The target is a CopG family transcriptional regulator from Chloroflexota.

Target sequence: MIHRNDITAKIYERLSGQINDATLAAWAFDHFYAIEQAEEEVEANAQELVADALDELMFADEKPFALDDADLRRLIARLQQP

Starting binder, a nanobody (both chains are numbered sequentially): QVKLQESGGGLVQPGESLTLSCAVSVRVEGPIYIGWYRQAPGKQREMVASILVFGLKIYLDSVKGRFTVSRDNTKNTVKLQMNSLKPEDTAIYYCNAFEKGRGGSEDYWGQGTQVTVSS

The predicted pose of the binder on its target:
Amino acid sequence: MIHRNDITAKIYERLSGQINDATLAAWAFDHFYAIEQAEEEVEANAQELVADALDELMFADEKPFALDDADLRRLIARLQQP
Amino acid sequence: QVKLQESGGGLVQPGESLTLSCAVSVRVEGPIYIGWYRQAPGKQREMVASILVFGLKIYLDSVKGRFTVSRDNTKNTVKLQMNSLKPEDTAIYYCNAFEKGRGGSEDYWGQGTQVTVSS
Repeated sequence: MIHRNDITAKIYERLSGQINDATLAAWAFDHFYAIEQAEEEVEANAQELVADALDELMFADEKPFALDDADLRRLIARLQQP
Repeated sequence: QVKLQESGGGLVQPGESLTLSCAVSVRVEGPIYIGWYRQAPGKQREMVASILVFGLKIYLDSVKGRFTVSRDNTKNTVKLQMNSLKPEDTAIYYCNAFEKGRGGSEDYWGQGTQVTVSS
């Protein structure tokens, strides 16, 4: 099961320099694929938030969809709102 | 092979509306987003609107509130509704599909359709 906190934790790894943009995008793509294949479920009542976040991250290593640090911090804030 | 065909371009007056359509002629195998790009004479091609894999819609700031991208699942088409058209929207509009797969990414382009907003 993927939760909002799994996504925020991975973004923090990118912001701290532990992973790069390509690794973050690949991580998001792997979760998309697991969800599409019915191998992974999404946190209850967070389906749209998680789906939108994975969409943004999956293409974040590609122009014109690249996300800078400020964009990533705004995404964290969205995921942490009730 | 993904093939894209645009339609719906034309000449209109400022404030009028147009609907562009992009027909996808073959089934894609992987996750794909579909977007609309435009290129005015002497300018670089710019992304106008895209529908991402889970359905998130992204718009160029200058078209937000005026343009709407949508998908018609029954006809395998993506549409761009363009309202309140301005002369600066004059351009060739291209449908683009970007397939992101485990073995790599592929980029597909249509032929383009002219949109002209007269003075």

Every structure and effect described here is computed, and none comes from measurement.

What happens in the first trial, when the binder takes glycine in place of Pro31 and leucine in place of Val53? Predicted binding is improved, and this design becomes the incumbent, the best so far and the basis for further replacements. In the binder's CDR1, Pro31 lay against target Phe29 and Phe32, whereas glycine makes a backbone hydrogen bond to target Asp55. In CDR2, Val53 met target Phe32, Met58 and Phe59 and bonded to Asp55 through its backbone, whereas leucine finds no lasting partner. With so much lost, the contacts do not readily explain the gain, and neither replacement can be credited alone.

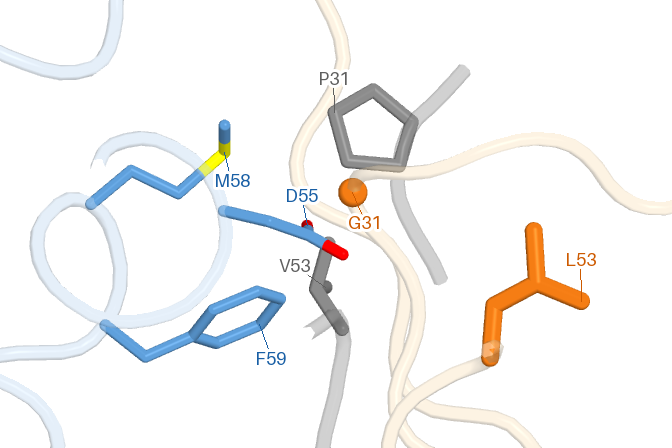
Glycine in place of Pro31 and leucine in place of Val53 by target Asp55, Met58 and Phe59, with the old binder overlaid on the new pose, old side chains gray, new ones orange and target residues blue. Each close-up shows one of several predicted models, with close polar atoms joined by dashes; the description keeps to bonds found in a majority of the models.

How does the binder fare with arginine in place of Glu29 and alanine in place of Gly30? Computed binding goes down sharply. Arginine removes a like-charge pairing with target Glu36 but gains no steady contact. Alanine rests on target Phe32, which glycine only grazed, while binder Gly31 loses its bond to target Asp55. The CDR1 loop may depend on glycine's flexibility.

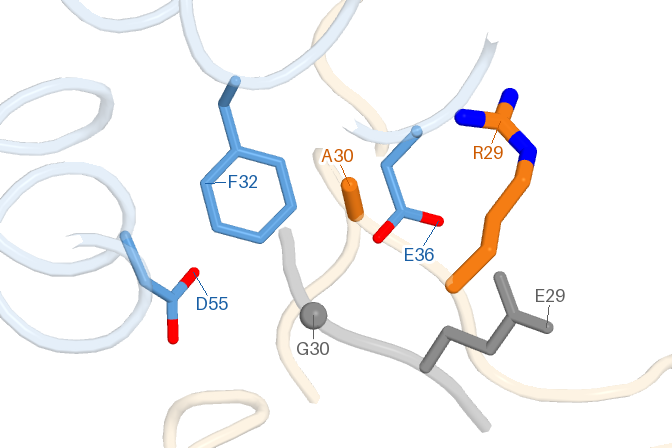
Arginine in place of Glu29 and alanine in place of Gly30, with target Phe32, Glu36 and Asp55.

What about alanine in place of the binder's Gly31, with leucine in place of Phe98 in CDR3? The pair comes out far behind in the prediction, and the complex cannot be modelled reliably. Gly31 bonded to target Asp55, and Phe98 lay against target Phe59, Glu62 and Phe65. Either a stiffer backbone or the missing ring could be responsible.

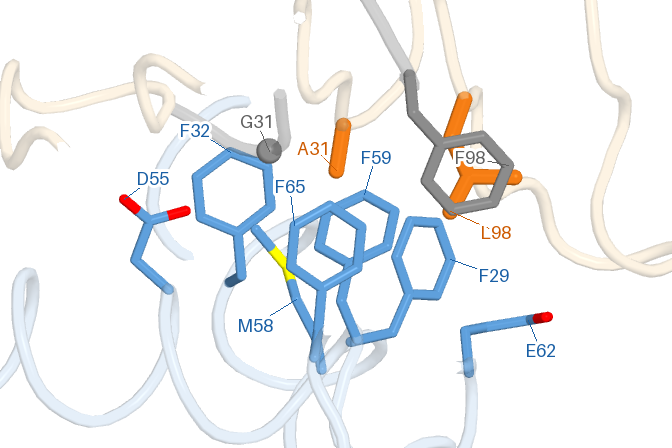
Alanine in place of Gly31 and leucine in place of Phe98, with target Asp55, Phe59, Glu62 and Phe65 among the residues shown.

What does aspartate do in place of Phe54 in the binder's CDR2? Predicted affinity decreases greatly, and no dependable binding position emerges. The phenylalanine only brushed target Asp52, so little contact was at stake. More likely, the new negative charge is repelled by the acidic patch of target Asp52, Asp55 and Glu56.

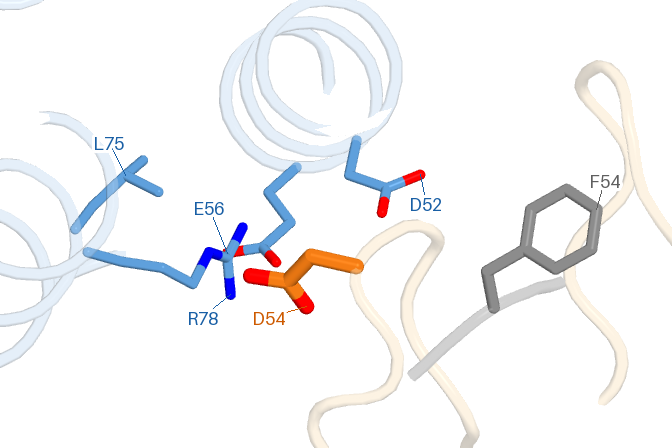
Aspartate in place of Phe54, overlaid on the earlier design's pose, with target Asp52, Glu56, Leu75 and Arg78.

Suppose the binder has arginine in place of Tyr33 and alanine in place of Phe98: what follows? This is expected to hurt badly. Arginine keeps the tyrosine's contacts with target Phe59 and Phe65 and adds a hydrogen bond to the backbone of target Asp55. Alanine, however, scarcely reaches Phe59, and the binder's Leu52 and Ile58 lose their hold on Phe59 and Phe65 respectively. A new polar bond seems poor compensation for thinner coverage of these rings.

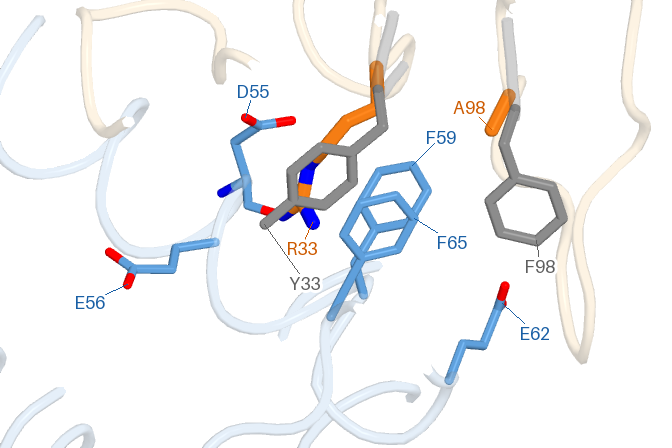
Arginine in place of Tyr33 and alanine in place of Phe98, with target Asp55, Glu56, Phe59, Glu62 and Phe65.

What is the effect of leucine in place of Ser50 in the binder's CDR2? Predicted binding is greatly reduced, and the binder's placement becomes uncertain. Serine sat at the edge of target Phe65. Leucine would suit that ring chemically, so the likely problem is a lack of room for its branched side chain.

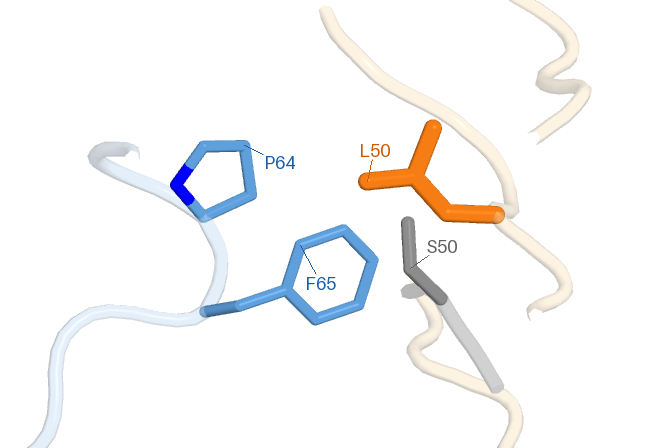
Leucine in place of Ser50, with target Pro64 and Phe65.

Where does the binder stand with proline in place of Gly31 and tyrosine in place of Phe98? It falls far behind the incumbent in the prediction. Proline trades the bond to target Asp55 for contact with target Phe29, Phe32, Met58 and Phe59. Tyrosine keeps target Phe59 and hydrogen-bonds to target Glu62 but leaves Phe65, and binder Lys100 loses its salt bridge to Glu62. The blame cannot be divided, but added hydrophobic contact evidently guarantees nothing.

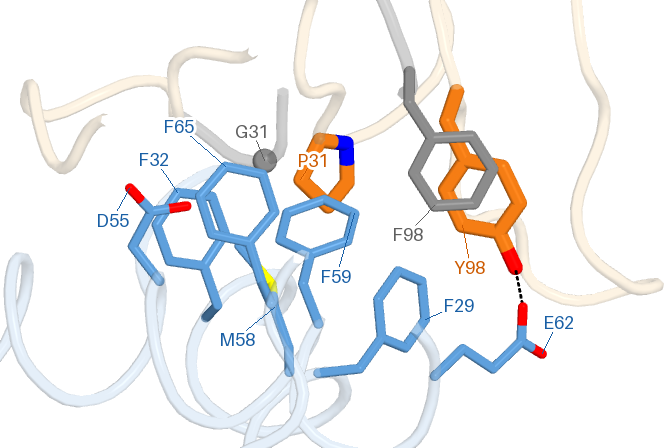
Proline in place of Gly31 and tyrosine in place of Phe98, with target residues including Phe29, Phe32, Phe59 and Glu62.

How does the binder's CDR3 respond to glutamine in place of Phe98 and phenylalanine in place of Gly101? Computed binding drops steeply, leaving no trustworthy model of the complex. Glutamine puts a polar amide where a ring met target Phe59 and Phe65. Gly101 hardly reached target Phe29, and a bulky residue there might distort the loop. Either could account for the loss.

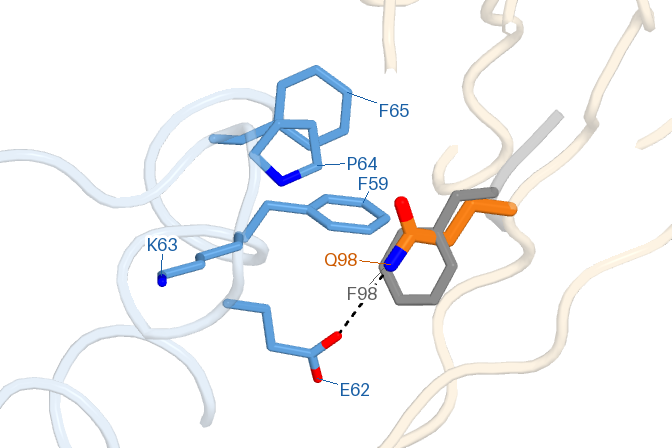
Glutamine in place of Phe98, with target Phe59, Glu62, Lys63, Pro64 and Phe65.

What comes of arginine in place of the binder's Gly30, on its own? Predicted affinity decreases greatly, and the binder's position is left unresolved. Glycine only skimmed target Phe32 and Asp55. Although a positive charge might seem to suit this acidic neighborhood, the position probably needs glycine's small size or backbone freedom.

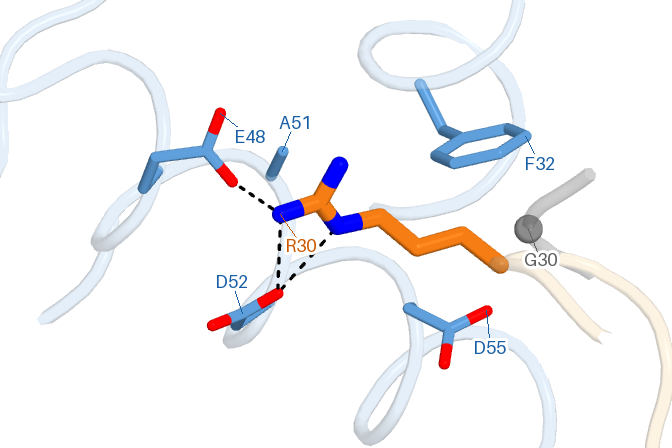
Arginine in place of Gly30, with target Phe32, Glu48, Ala51, Asp52 and Asp55.

And what of serine in place of the binder's Phe54? Computed binding goes up, and this design becomes the incumbent. Where the ring barely met target Asp52, serine nestles against Asp52 and Asp55, hydrogen-bonding to Asp55 through both backbone and side chain. Binder Gly31 gives up its own bond to Asp55, while binder Ser50 and Leu52 regain target Phe65. A small, neutral hydrogen-bond donor appears to suit this patch better than either a ring or an acid.

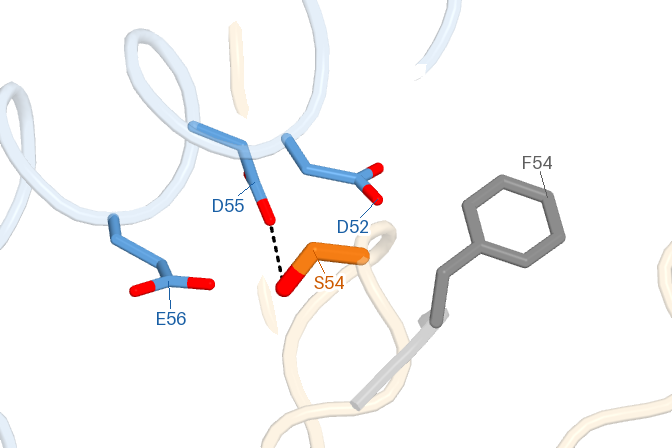
Serine in place of Phe54, with target Asp52, Asp55 and Glu56.

What results from tryptophan in place of Ile51 in the binder's CDR2 and methionine in place of Lys100 in CDR3? Predicted binding is much reduced, with no credible arrangement of the two chains. Lys100 lay along target Phe29 and Phe59, bonded to the backbone of target Met58 and formed a salt bridge with target Asp61. Methionine lacks the charged tip for those polar links. Ile51 had little contact with the target, but tryptophan there could disturb the binder's own core.

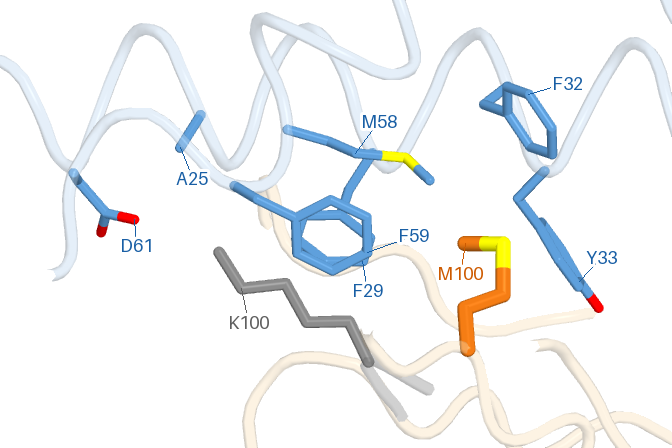
Methionine in place of Lys100, with target residues including Phe29, Met58, Phe59 and Asp61.

How does the binder's CDR2 take arginine in place of Leu52 and leucine in place of Ile58? Computed binding goes down a long way, and the pose becomes doubtful. Leu52 spanned target Asp55, Glu56, Phe59 and Phe65, while Ile58 covered target Pro64 and Phe65. Arginine could pair with the acids, but its charge may sit badly against the rings.

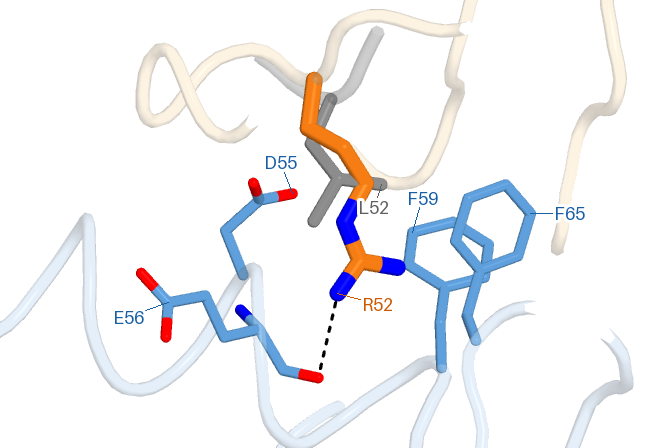
Arginine in place of Leu52, with target Asp55, Glu56, Phe59 and Phe65.

What if arginine in place of the binder's Leu52 comes with isoleucine in place of Glu29 instead? Predicted affinity decreases heavily, again without a reliable complex. Glu29 was only marginally in touch with target Tyr33, so it had little to lose. The arginine shared by both trials is the likelier cause, though it is never tested alone.

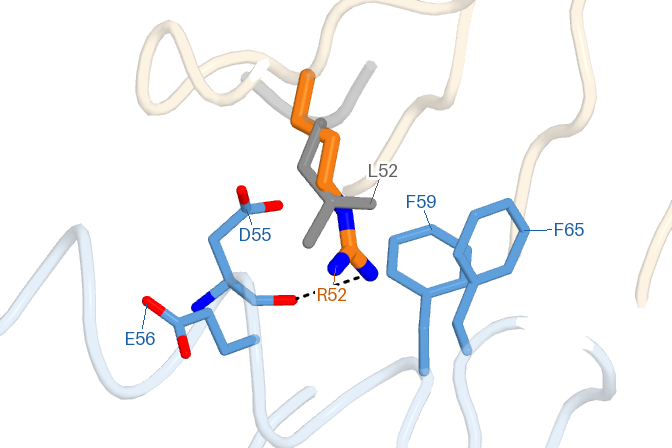
Arginine in place of Leu52, shown again with target Asp55, Glu56, Phe59 and Phe65.

What do serine in place of Glu29 and alanine in place of Leu56 do for the binder? Predicted binding is essentially unchanged, and the incumbent stays. Serine, like glutamate, only grazes target Tyr33. In CDR2, alanine keeps the leucine's contact with target Glu56 but no longer reaches target Phe65. Both positions seem tolerant, unless the effects cancel.

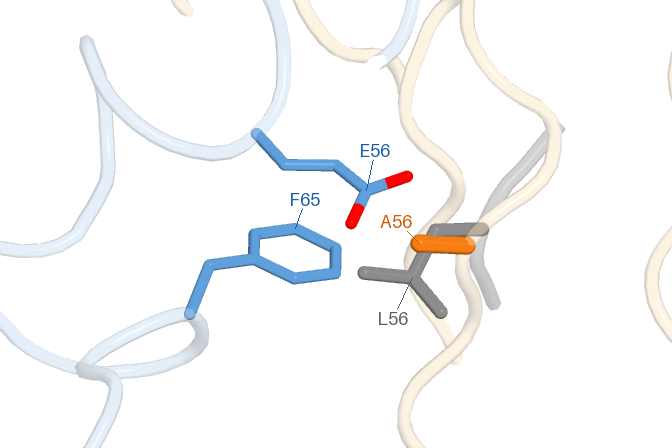
Alanine in place of Leu56, with target Glu56 and Phe65.

What happens with lysine in place of the binder's Leu56 and threonine in place of Lys57? The pair comes out ahead in the prediction and is carried forward in a new incumbent. Lysine touches target Glu56 and Phe65 just as leucine did, and position 57 remains at the fringe of Phe65, so the contacts do not explain the gain. Moving a positive charge nearer Glu56 may help, although no salt bridge appears and neither replacement is isolated.

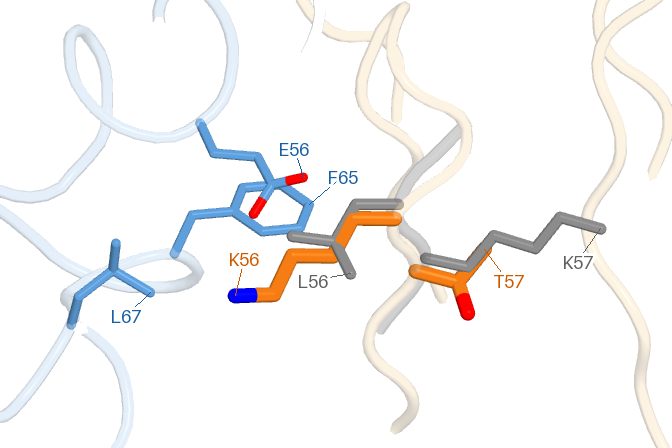
Lysine in place of Leu56 and threonine in place of Lys57, with target Glu56, Phe65 and Leu67.

What is the outcome for methionine in place of the binder's Tyr33? It is expected to hurt. Both side chains meet target Phe59, Pro64 and Phe65, so the partners alone give no reason. A flat, rigid ring probably fits that surface better than a flexible chain, which would also agree with the earlier result involving arginine.

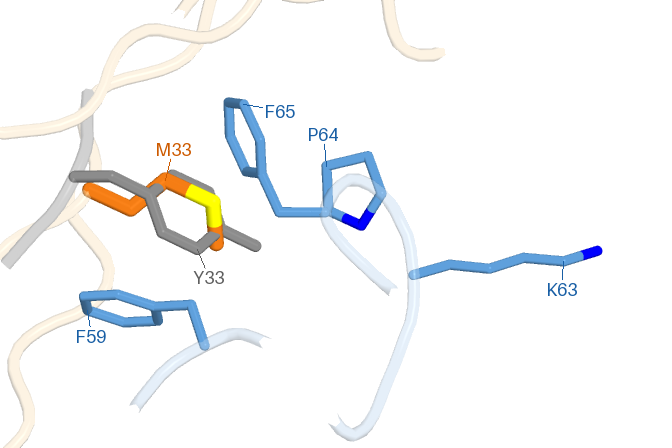
Methionine in place of Tyr33, with target Phe59, Lys63, Pro64 and Phe65.

How does the binder do with aspartate in place of Gly30 and leucine in place of Gly101? Computed binding falls sharply. Gly30 lightly met target Phe29 and Phe32, whereas aspartate brings a like charge close to target Glu36. Leucine reaches Phe29 no better than Gly101 did. The binder's Lys100 and Arg102 gain salt bridges to target Glu62 and Asp30 respectively, but Arg102 leaves target Tyr33. Repulsion and the loss of flexible glycines may outweigh those gains.

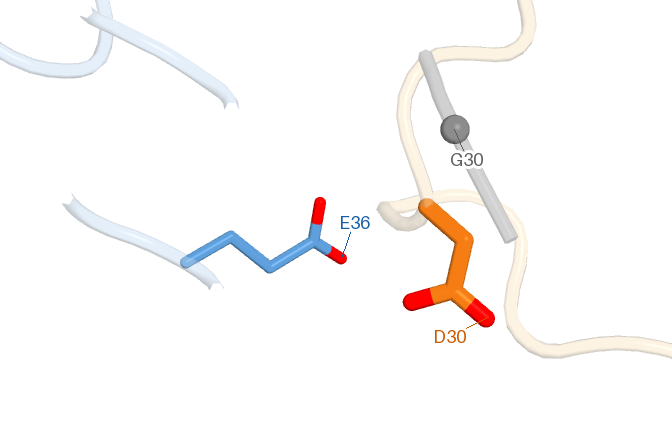
Aspartate in place of Gly30 with target Glu36, the old binder overlaid on the new pose.

What follows when aspartate in place of the binder's Gly30 joins methionine in place of Tyr33? Predicted binding is greatly reduced, and no convincing pose remains. Methionine alone, facing target Phe59, Pro64 and Phe65, cost less than this, so the aspartate probably adds harm of its own.

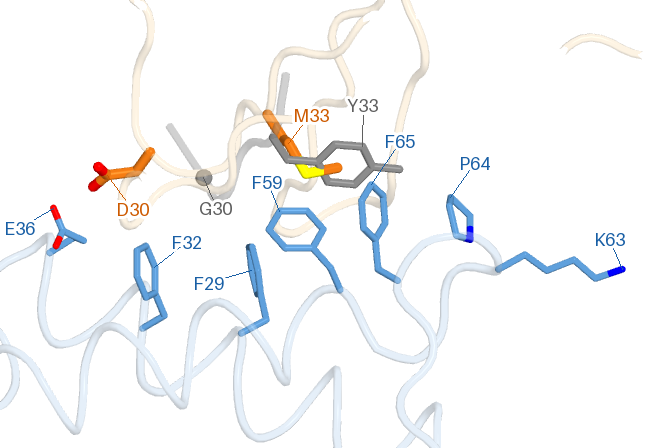
Aspartate in place of Gly30 and methionine in place of Tyr33, with target residues including Glu36, Phe59 and Phe65.

What about aspartate in place of the binder's Gly30 alongside valine in place of Phe98? This variant comes out far behind in the prediction. Aspartate only brushes target Tyr33, and binder Arg102 loses its contact with that ring. Valine hardly reaches target Phe59, on which Phe98 rested. No like-charge pairing appears here, so repulsion alone is unlikely to explain the losses at position 30.

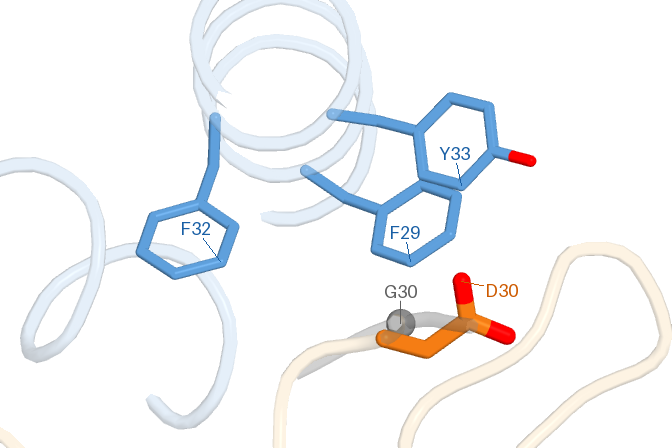
Aspartate in place of Gly30, with target Phe29, Phe32 and Tyr33.

The best design overall is the incumbent, carrying Gly31, Leu53, Ser54, Lys56 and Thr57. Its predicted binding is greatly improved over the start, and its interface is modelled with confidence.

Final sequence: QVKLQESGGGLVQPGESLTLSCAVSVRVEGGIYIGWYRQAPGKQREMVASILLSGKTIYLDSVKGRFTVSRDNTKNTVKLQMNSLKPEDTAIYYCNAFEKGRGGSEDYWGQGTQVTVSS

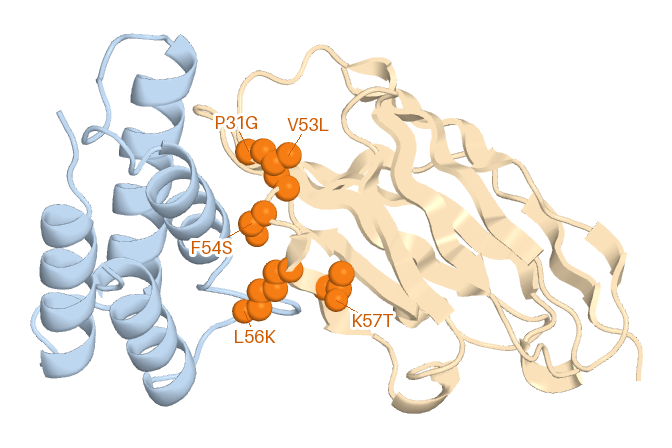
The whole final complex, with the target pale blue, the binder pale orange and side chains that differ from the start as orange spheres.

Against this target, the predictions favor close hydrophobic coverage of its Phe59, Pro64 and Phe65, supplied by the binder's Tyr33, Leu52, Ile58 and Phe98, with a small Ser50 alongside. The case for an aromatic ring is clearest at position 33, since Leu52, Ile58 and Phe98 are only ever replaced in pairs with other residues.

At the target's acidic patch, they favor a small neutral donor at binder position 54, bonding to Asp55 along with the backbone of binder Leu53. Lysine at binder position 56, together with Thr57, does well beside target Glu56. In CDR3, the modelled interface relies on Lys100 reaching target Asp61 and the Met58 backbone, and on Arg102 lying against target Phe29 and Tyr33.

The predictions also favor glycine at binder position 30 and, on evidence from paired replacements only, at 31 and 101. They argue against an acid at 54, bulk at 50, arginine at 52, and giving up the binder's aromatic rings at the target's Phe59 and Phe65 for extra polar bonds.